# Nanobody changes against a putative immunity protein from Micrococcales

The target is a putative immunity protein from Micrococcales, possibly just one domain of it.

Target sequence: MPILPRERDPRLITIRRGGTLTDEHHVLLARWALTCAEHVLPLFARESDDDRPAEALRVGHAWTRSEATMRDAHNAAFQANAAGRGLSDPARFAALSAGQAVAVA

Starting nanobody, numbered sequentially along the chain: QVQLVESGGGLVQAGGSLRLSCAASGFTVSNYYGWWYRQAPGKEREWVAAISKRVGYPWYADSVKGRFTISRDNAKNTVYLQMNSLKPEDTAVYYCNVKSRRGDGPLREYWGQGTQVTVSA

All structures here are computer models, and the binding outcomes are predictions drawn from them rather than measurements.

## Candidate 1

The sequence containing Ser100→Thr + Arg101→Met was predicted to bind more loosely than the reference, meaning the best design so far, here the starting nanobody.

Both positions are in the binder's CDR3. Ser100 had hydrogen-bonded to the target's loop residue Asp49, while Arg101 had bonded to the backbone of target Glu47 and, through its own backbone, to Asp49. Threonine keeps a hydroxyl, but methionine gives up a positive charge beside an acidic loop. The candidate could not be placed reliably, so the cause stayed unclear, and neither change was kept.

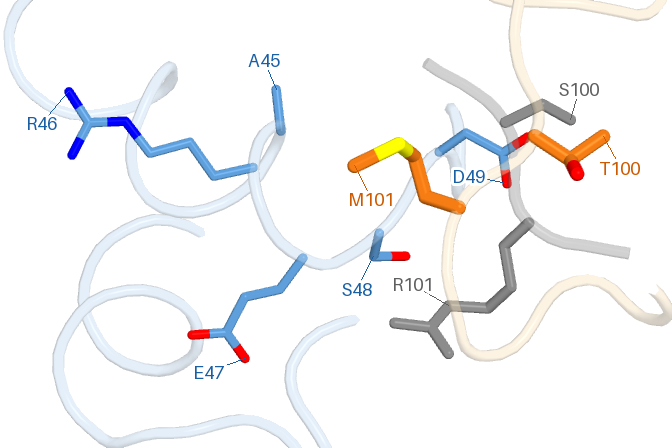
Arg101→Met and Ser100→Thr near target Glu47, Ser48 and Asp49, with old side chains in gray, new ones in orange and target residues in blue. Only one of the repeated predictions is pictured each time, with dashes for its possible hydrogen bonds; only those that persist from model to model count as bonds in the text.

## Candidate 2

Judged against the reference, Trp35→Leu + Lys53→Arg + Tyr57→Leu + Arg101→Glu conferred greatly diminished predicted binding.

In CDR1, Trp35 had rested on the target's helical Pro42 and Ala45. In CDR2, Lys53 had formed a salt bridge with target Asp49, and Tyr57 had hydrogen-bonded to target Glu38 and His61 while lying against Ala54, Leu57 and Arg58. Leucine has neither a broad ring nor a hydroxyl, and Glu101 would bring negative charge toward acidic residues. Any of these could have hurt, but no dependable complex emerged to check. The reference stayed.

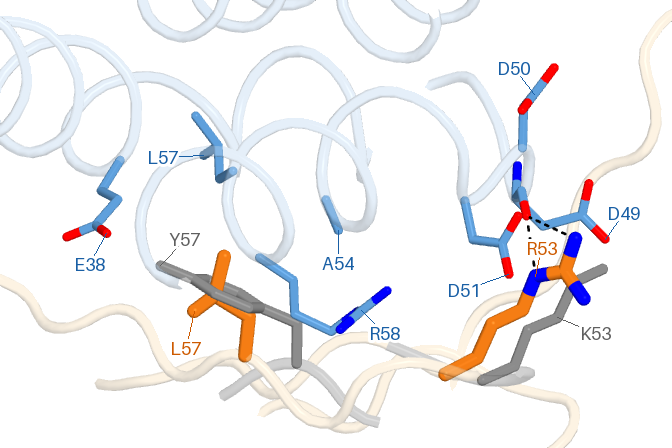
Tyr57→Leu and Lys53→Arg with target Glu38, Asp49, Asp51, Leu57 and Arg58.

## Candidate 3

In the presence of Ser52→Ile + Arg54→Pro + Pro58→Lys + Leu107→Pro, modelled binding appeared sharply diminished.

The binder's Arg54, in CDR2, had made a backbone hydrogen bond to target Asp51, and Leu107, in CDR3, had leaned on target Glu47 and Ser48. The binder's Ser52 and Pro58 had only grazed the target. Proline lacks a backbone NH and restricts the chain, so adding two and removing another may have reshaped the binding loops. The placement was too uncertain to confirm that, and the set was dropped.

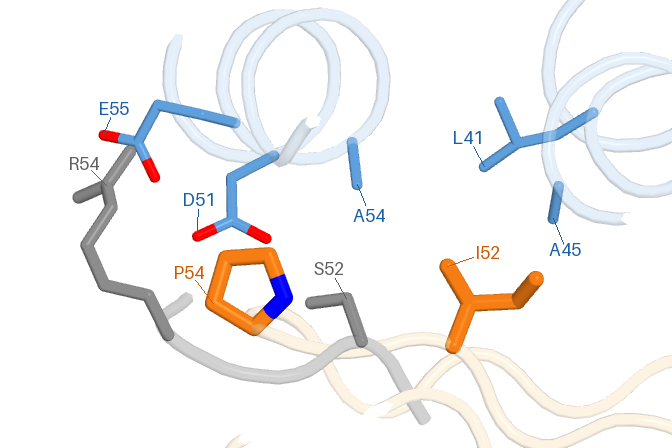
Ser52→Ile and Arg54→Pro near target Asp51, Ala54 and Glu55.

## Candidate 4

Next came Tyr33→Leu + Tyr57→Arg + Ser100→Ile + Arg101→Gly, and this variant was predicted to bind much more weakly than the reference.

In CDR1, Tyr33 had covered target Ala45 and Asp49 and hydrogen-bonded to the backbone of Asp50. Leu33 and Ile100 both lack the hydroxyls of the residues they replaced, and Gly101 has no side chain. Arg57 might pair with target Glu38, but would also crowd positive charge next to target Arg58. With no trustworthy model, these remained possibilities, and nothing was carried forward.

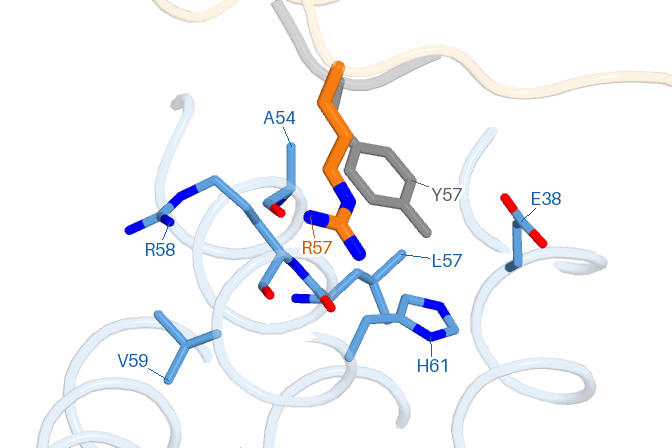
Tyr57→Arg, with the variant laid onto the earlier design's pose, among target Glu38, Leu57, Arg58 and His61.

## Candidate 5

The sequence containing Tyr33→Ile + Ser100→Thr was predicted to bind about as tightly as the reference.

The binder's Ile33 lost the tyrosine's hydrogen bond to target Asp50 and only brushed Ala45, Ser48 and Asp49. Thr100 preserved the hydrogen bond to target Asp49 and added some packing there, as its extra methyl would allow. Elsewhere, the binder's Val55 stopped resting against target Asp51, Glu55 and Arg58. The tie suggested that the ring at position 33 was dispensable in this setting, but the reference was unchanged.

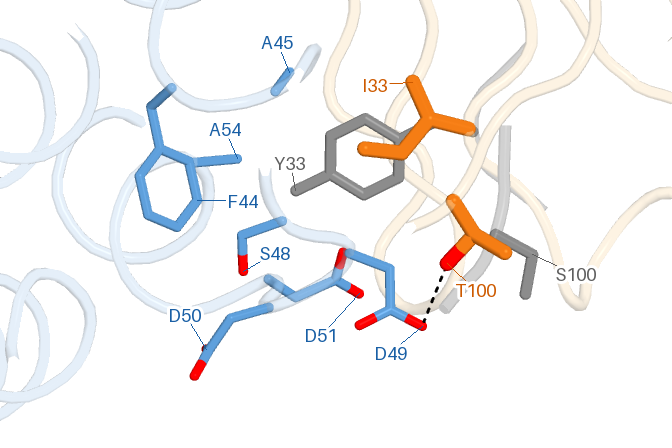
Tyr33→Ile and Ser100→Thr beside target Ala45, Ser48, Asp49 and Asp50.

## Candidate 6

Compared with the reference, Gly34→Ser + Val55→Ile + Lys99→Arg + Asp104→Tyr made essentially no difference to predicted binding.

Binder positions 34, in CDR1, and 104, in CDR3, had no lasting target contact before or after. Arg99, also in CDR3, skimmed the target much as lysine had. In CDR2, Ile55 kept valine's backbone hydrogen bond to target Asp51, while its packing moved from Asp51, Glu55 and Arg58 to Ala54 and Glu55. The extra carbon seemed to be accommodated on that helix, though none of the changes was adopted here.

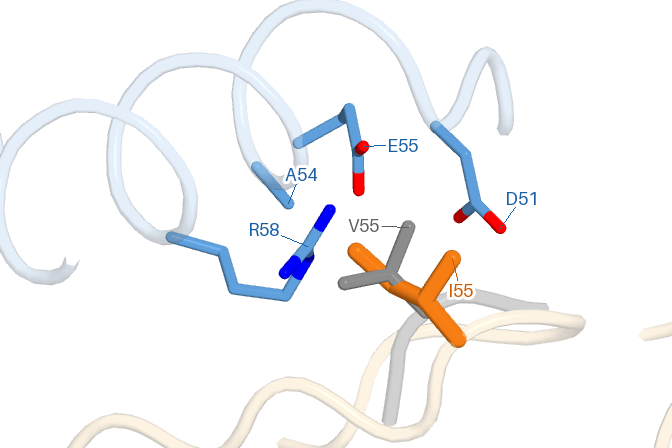
Val55→Ile next to target Asp51, Ala54, Glu55 and Arg58.

## Candidate 7

With Asn31→Asp + Ser52→Gly + Arg54→Ala + Ser100→Asn present, computed binding appeared greatly diminished.

The binder's Asn31, in CDR1, had made no stable contact. Arg54 had bonded to target Asp51 through its backbone, which alanine could also do, so that contact alone does not explain the drop. The set did make the binder more negative opposite an acidic loop, while Gly52 could have loosened CDR2 and Asn100 could have disturbed the bond to target Asp49. The binding mode was unresolved, and the reference stood.

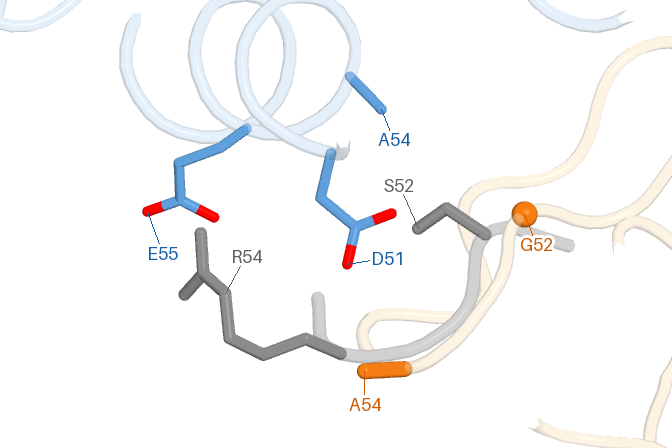
Arg54→Ala and Ser52→Gly near target Asp51, Ala54 and Glu55.

## Candidate 8

As for Tyr33→Arg + Tyr57→Trp + Trp59→Phe + Leu107→His, the variant was expected to bind more weakly than the reference.

The binder's Trp59, in CDR2, had lain across target Leu41, Pro42 and Ala45, a nonpolar patch that phenylalanine would cover less fully. Trp57 stays aromatic but lacks the hydroxyl suited to target Glu38 and His61. Arg33 and His107 put more polar groups where the binder had leaned on the target's loop region. No convincing complex was obtained to separate these effects, and all were discarded.

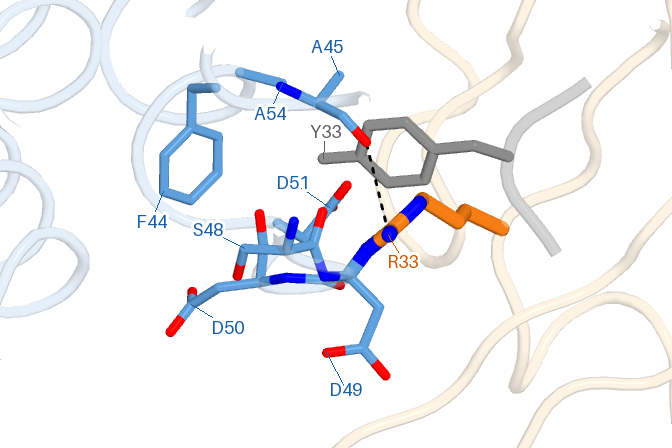
Tyr33→Arg beside target Ala45, Asp49, Asp50 and Asp51.

## Candidate 9

The sequence containing Tyr33→Ile + Arg101→Met bound with roughly unchanged tightness in the prediction.

The binder's Ile33 sat against target Asp49, without the bond to Asp50. Met101 traded arginine's hydrogen bond to target Glu47 for packing along Glu47 and Ser48, and kept the backbone bond to Asp49. The binder's Val55 again slipped off target Asp51 and Arg58. A long, neutral side chain could apparently serve at position 101, so lost charge was an incomplete explanation for candidate 1. The reference remained.

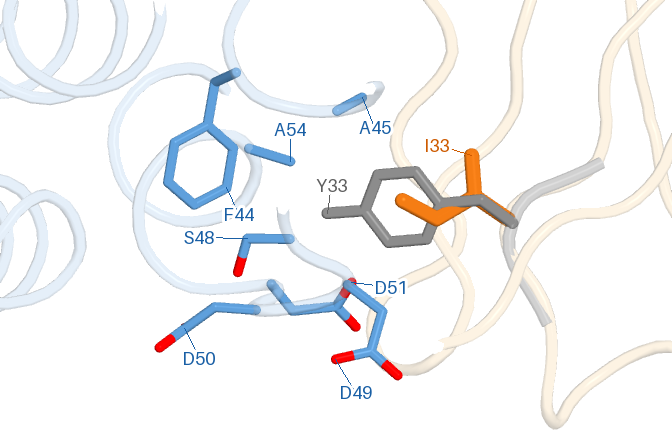
Tyr33→Ile with target Ala45, Ser48, Asp49 and Asp50.

## Candidate 10

Judged against the reference, Asn31→Lys + Tyr33→Ile + Val55→Ile + Ser100→Thr conferred improved predicted binding.

The binder's Ile33 settled on target Ala45, a natural nonpolar partner, and Ile55 lay against target Ala54 and Glu55. Neither Lys31 nor Thr100 held a persistent contact, and the hydrogen bonds from positions 33, 55 and 100 were gone, so the contacts do not readily explain the gain.

Relative to candidate 5, which had tied, the additions were Lys31 and Ile55. Longer-range attraction to the acidic loop or a better fit on the helix may have helped, but neither was isolated. This candidate became the reference, with all four changes.

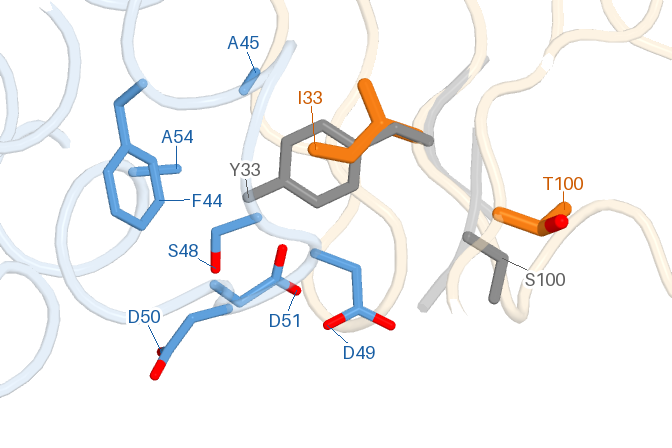
Tyr33→Ile and Ser100→Thr near target Ala45, Asp49 and Asp50.

## Candidate 11

In the presence of Lys31→Asn + Ile33→Tyr + Ile55→Val + Lys99→Arg, predicted binding appeared diminished.

Three of these restored starting residues. The binder's Tyr33 regained its hydrogen bond to target Asp50, Val55 regained its backbone bond to target Asp51, and Asn31 stayed out of contact. Arg99 only glanced off target Arg46, where lysine had packed. Recovering hydrogen bonds was evidently not enough. The result fit a benefit from some combination of Lys31, Ile33 and Ile55, although Arg99 confounded the comparison. Candidate 10 remained the reference.

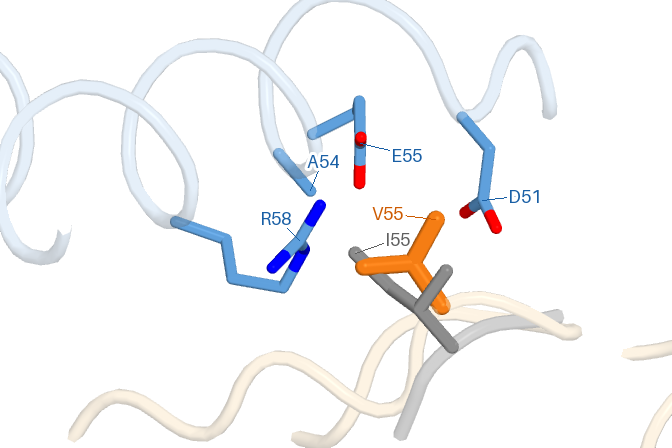
Ile55→Val beside target Asp51, Ala54, Glu55 and Arg58.

## Candidate 12

Set Ile33→Val + Arg54→Ile + Ile55→Val + Arg101→Glu against the reference, and the variant came out as a much weaker predicted binder.

The valines shortened the side chains that had reached target Ala45 from position 33 and target Ala54 and Glu55 from position 55. The other changes removed arginines that had bonded to target Asp51 and Glu47, replacing one with an acid. Repulsion from the acidic loop was plausible, as in candidate 2, but the model offered no firm placement. The changes were not kept.

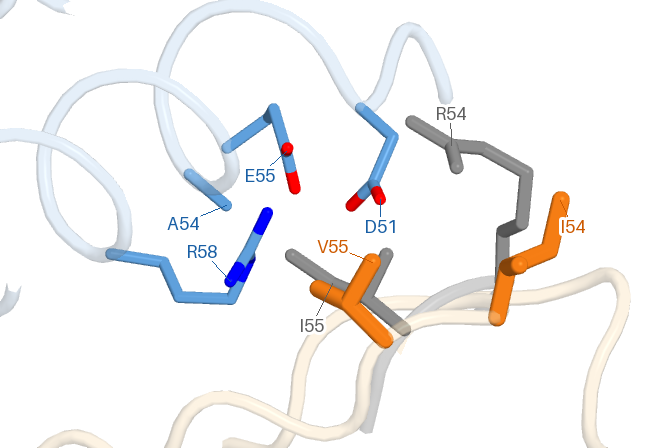
Ile55→Val and Arg54→Ile near target Asp51, Ala54, Glu55 and Arg58.

## Candidate 13

The sequence containing Trp35→Val + Ile55→Leu was predicted to bind far more loosely than the reference.

Valine could hardly span target Pro42 and Ala45 as the binder's Trp35 had. Leu55 is the same size as isoleucine but branches farther out, which could alter its fit against target Ala54 and Glu55. Losing the tryptophan seemed the likelier cause, since candidate 2 had also lost it, but neither candidate isolated it or gave a reliable structure. The reference held.

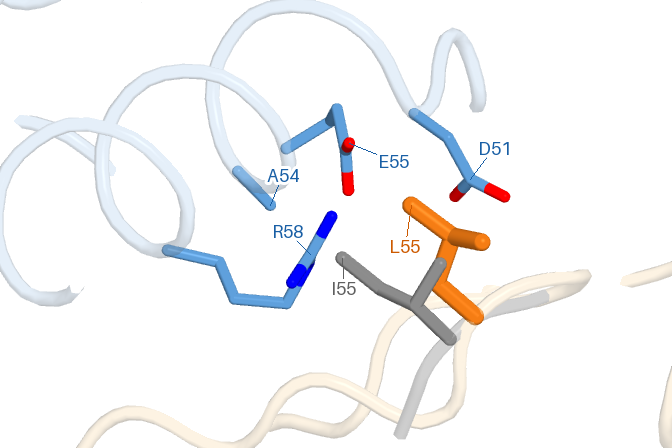
Ile55→Leu with target Asp51, Ala54, Glu55 and Arg58.

## Candidate 14

Relative to the reference, Lys53→Met + Arg101→Met conferred greatly improved predicted binding.

The binder's Lys53 had engaged target Asp49 and Asp51, including a salt bridge to Asp49, whereas Met53 made no lasting contact. The binder's Lys31 now formed a salt bridge to Asp49, and Ile33 shifted from target Ala45 onto Asp49 too. Met101 gave up arginine's bond to target Glu47, lay along Ser48 and Asp49, and hydrogen-bonded to Asp49 through its backbone.

One reading is that removing Lys53 freed the aspartate for Lys31 and let the binder close around the loop. Met101 had appeared in a loss and a tie on the starting background, so context probably mattered, and neither methionine could take sole credit. Both went forward in the new reference.

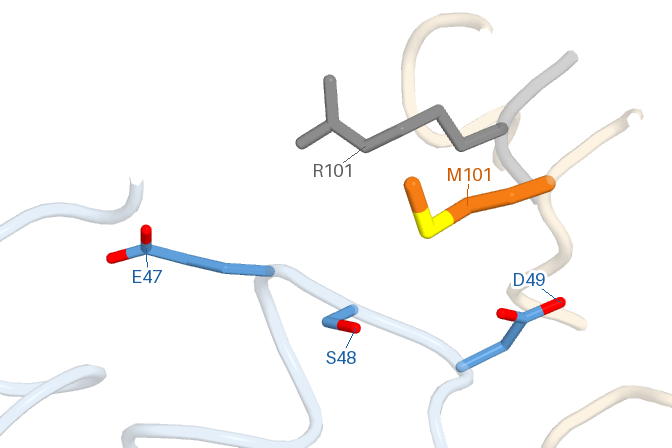
Arg101→Met alongside target Glu47, Ser48 and Asp49.

## Candidate 15

With Tyr32→Lys + Ile33→Ala + Arg54→Ile + Pro58→Gly, modelled binding appeared strongly diminished.

In CDR1, Lys32 formed a salt bridge with target Asp49, which tyrosine had only skimmed, but the binder's Lys31 lost its own. Ala33 no longer rested on Asp49. In the reference, the binder's Arg54 had formed a salt bridge with target Asp51, and Ile54 replaced this with packing against Asp51, Ala54 and Arg58. Gly58 lost proline's faint contact with target Glu38 and may have made CDR2 floppier.

The new lysine apparently just displaced its neighbor, leaving the other losses uncompensated. Candidate 14 remained the reference.

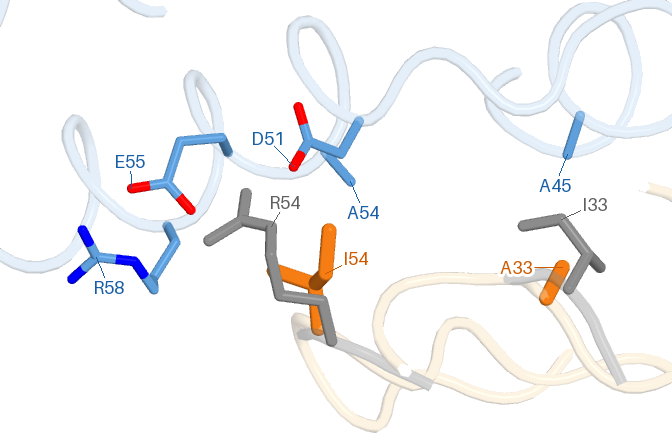
Arg54→Ile and Ile33→Ala, with the old binder laid onto the new pose, near target Ala45, Asp51, Ala54 and Arg58.

## Candidate 16

For Val29→Phe + Gly34→Ser, the prediction was that the variant bound more weakly than the reference.

Neither CDR1 position held a target contact before or after. However, the binder's Lys31 lost its salt bridge with target Asp49, while the binder's Ser52 gained a hydrogen bond to target Asp51. The added bulk may have shifted CDR1 and pulled Lys31 out of position. Ser34 had been part of a tie in candidate 6, so any cost from it may depend on context. Neither change was retained.

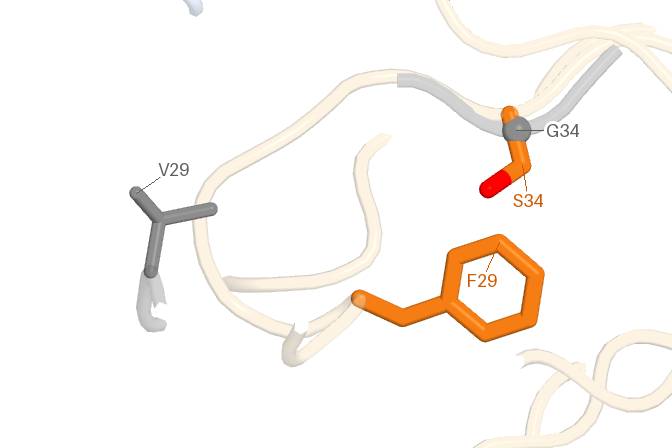
Val29→Phe and Gly34→Ser, with the old binder laid onto the new pose and no target residue close enough to draw.

## Candidate 17

The sequence containing Lys31→Ala + Pro58→His + Lys99→Ile + Leu107→Phe was predicted to bind much more loosely than the reference.

Ala31 cannot form the salt bridge to target Asp49. Ile99 is shorter than the lysine that had lain against target Arg46, Phe107 is bulkier than the leucine on target Glu47 and Ser48, and His58 removed a proline that may have braced CDR2. The lost salt bridge was a reasonable suspect, but the complex was too uncertain to assign blame. The reference stayed.

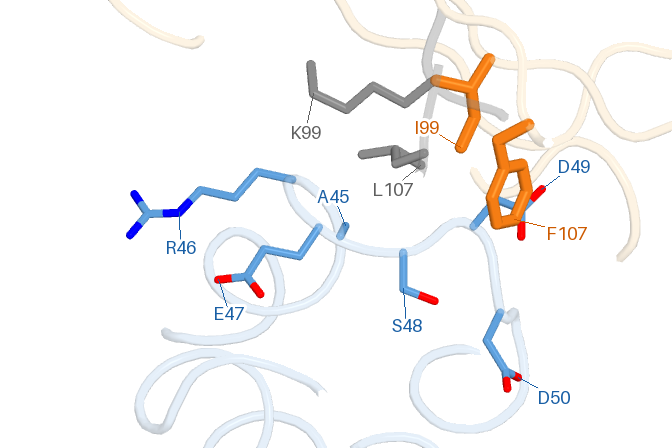
Leu107→Phe and Lys99→Ile, with the variant laid onto the earlier design's pose, near target Arg46, Glu47, Ser48 and Asp49.

## The resulting design

Candidate 14 was the best overall, carrying Asn31→Lys + Tyr33→Ile + Lys53→Met + Val55→Ile + Ser100→Thr + Arg101→Met. It was predicted to bind far better than the starting nanobody, with moderate confidence in the modelled interface.

Final sequence: QVQLVESGGGLVQAGGSLRLSCAASGFTVSKYIGWWYRQAPGKEREWVAAISMRIGYPWYADSVKGRFTISRDNAKNTVYLQMNSLKPEDTAVYYCNVKTMRGDGPLREYWGQGTQVTVSA

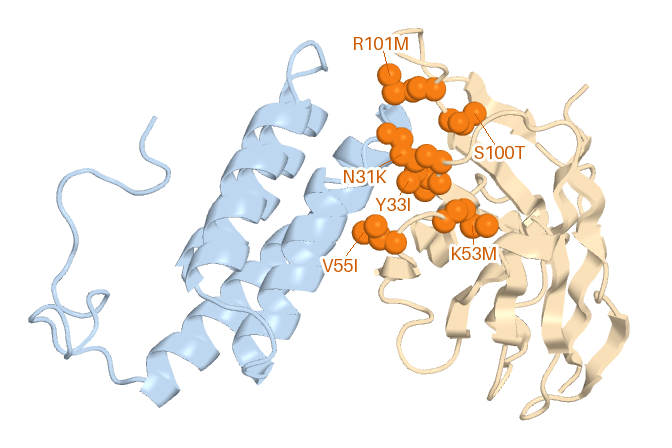
The whole final complex, with the target in pale blue, the binder in pale orange and side chains that differ from the start as orange spheres.

## What this target wants from a binder

On the target's helices, the predictions favor large aromatics. The binder's Trp35, Trp59 and framework Trp47 covered the patch around target Pro42, while Tyr57 combined ring packing with hydrogen bonds to target Glu38 and His61. Beside them, binder Ile55 fit against target Asp51, Ala54 and Glu55.

At the acidic loop, they favor well-placed positive charges, with binder Lys31 on target Asp49 and binder Arg54 on target Asp51. The binder's Ile33, Thr100 and Met101 surrounded Asp49 with packing and hydrogen bonds, and its Lys99 and Leu107 lay along target Arg46 to Ser48. Position 53 was neutral in the best design, and a second lysine near Asp49 seemed to compete with Lys31.

The predictions disfavored candidates that replaced binder Trp35, Tyr57, Trp59 or Arg54, put acids at 31 or 101, moved prolines in the binding loops, or added bulk at both 29 and 34. Every change came in a group, so these are patterns to test rather than proven single-residue rules.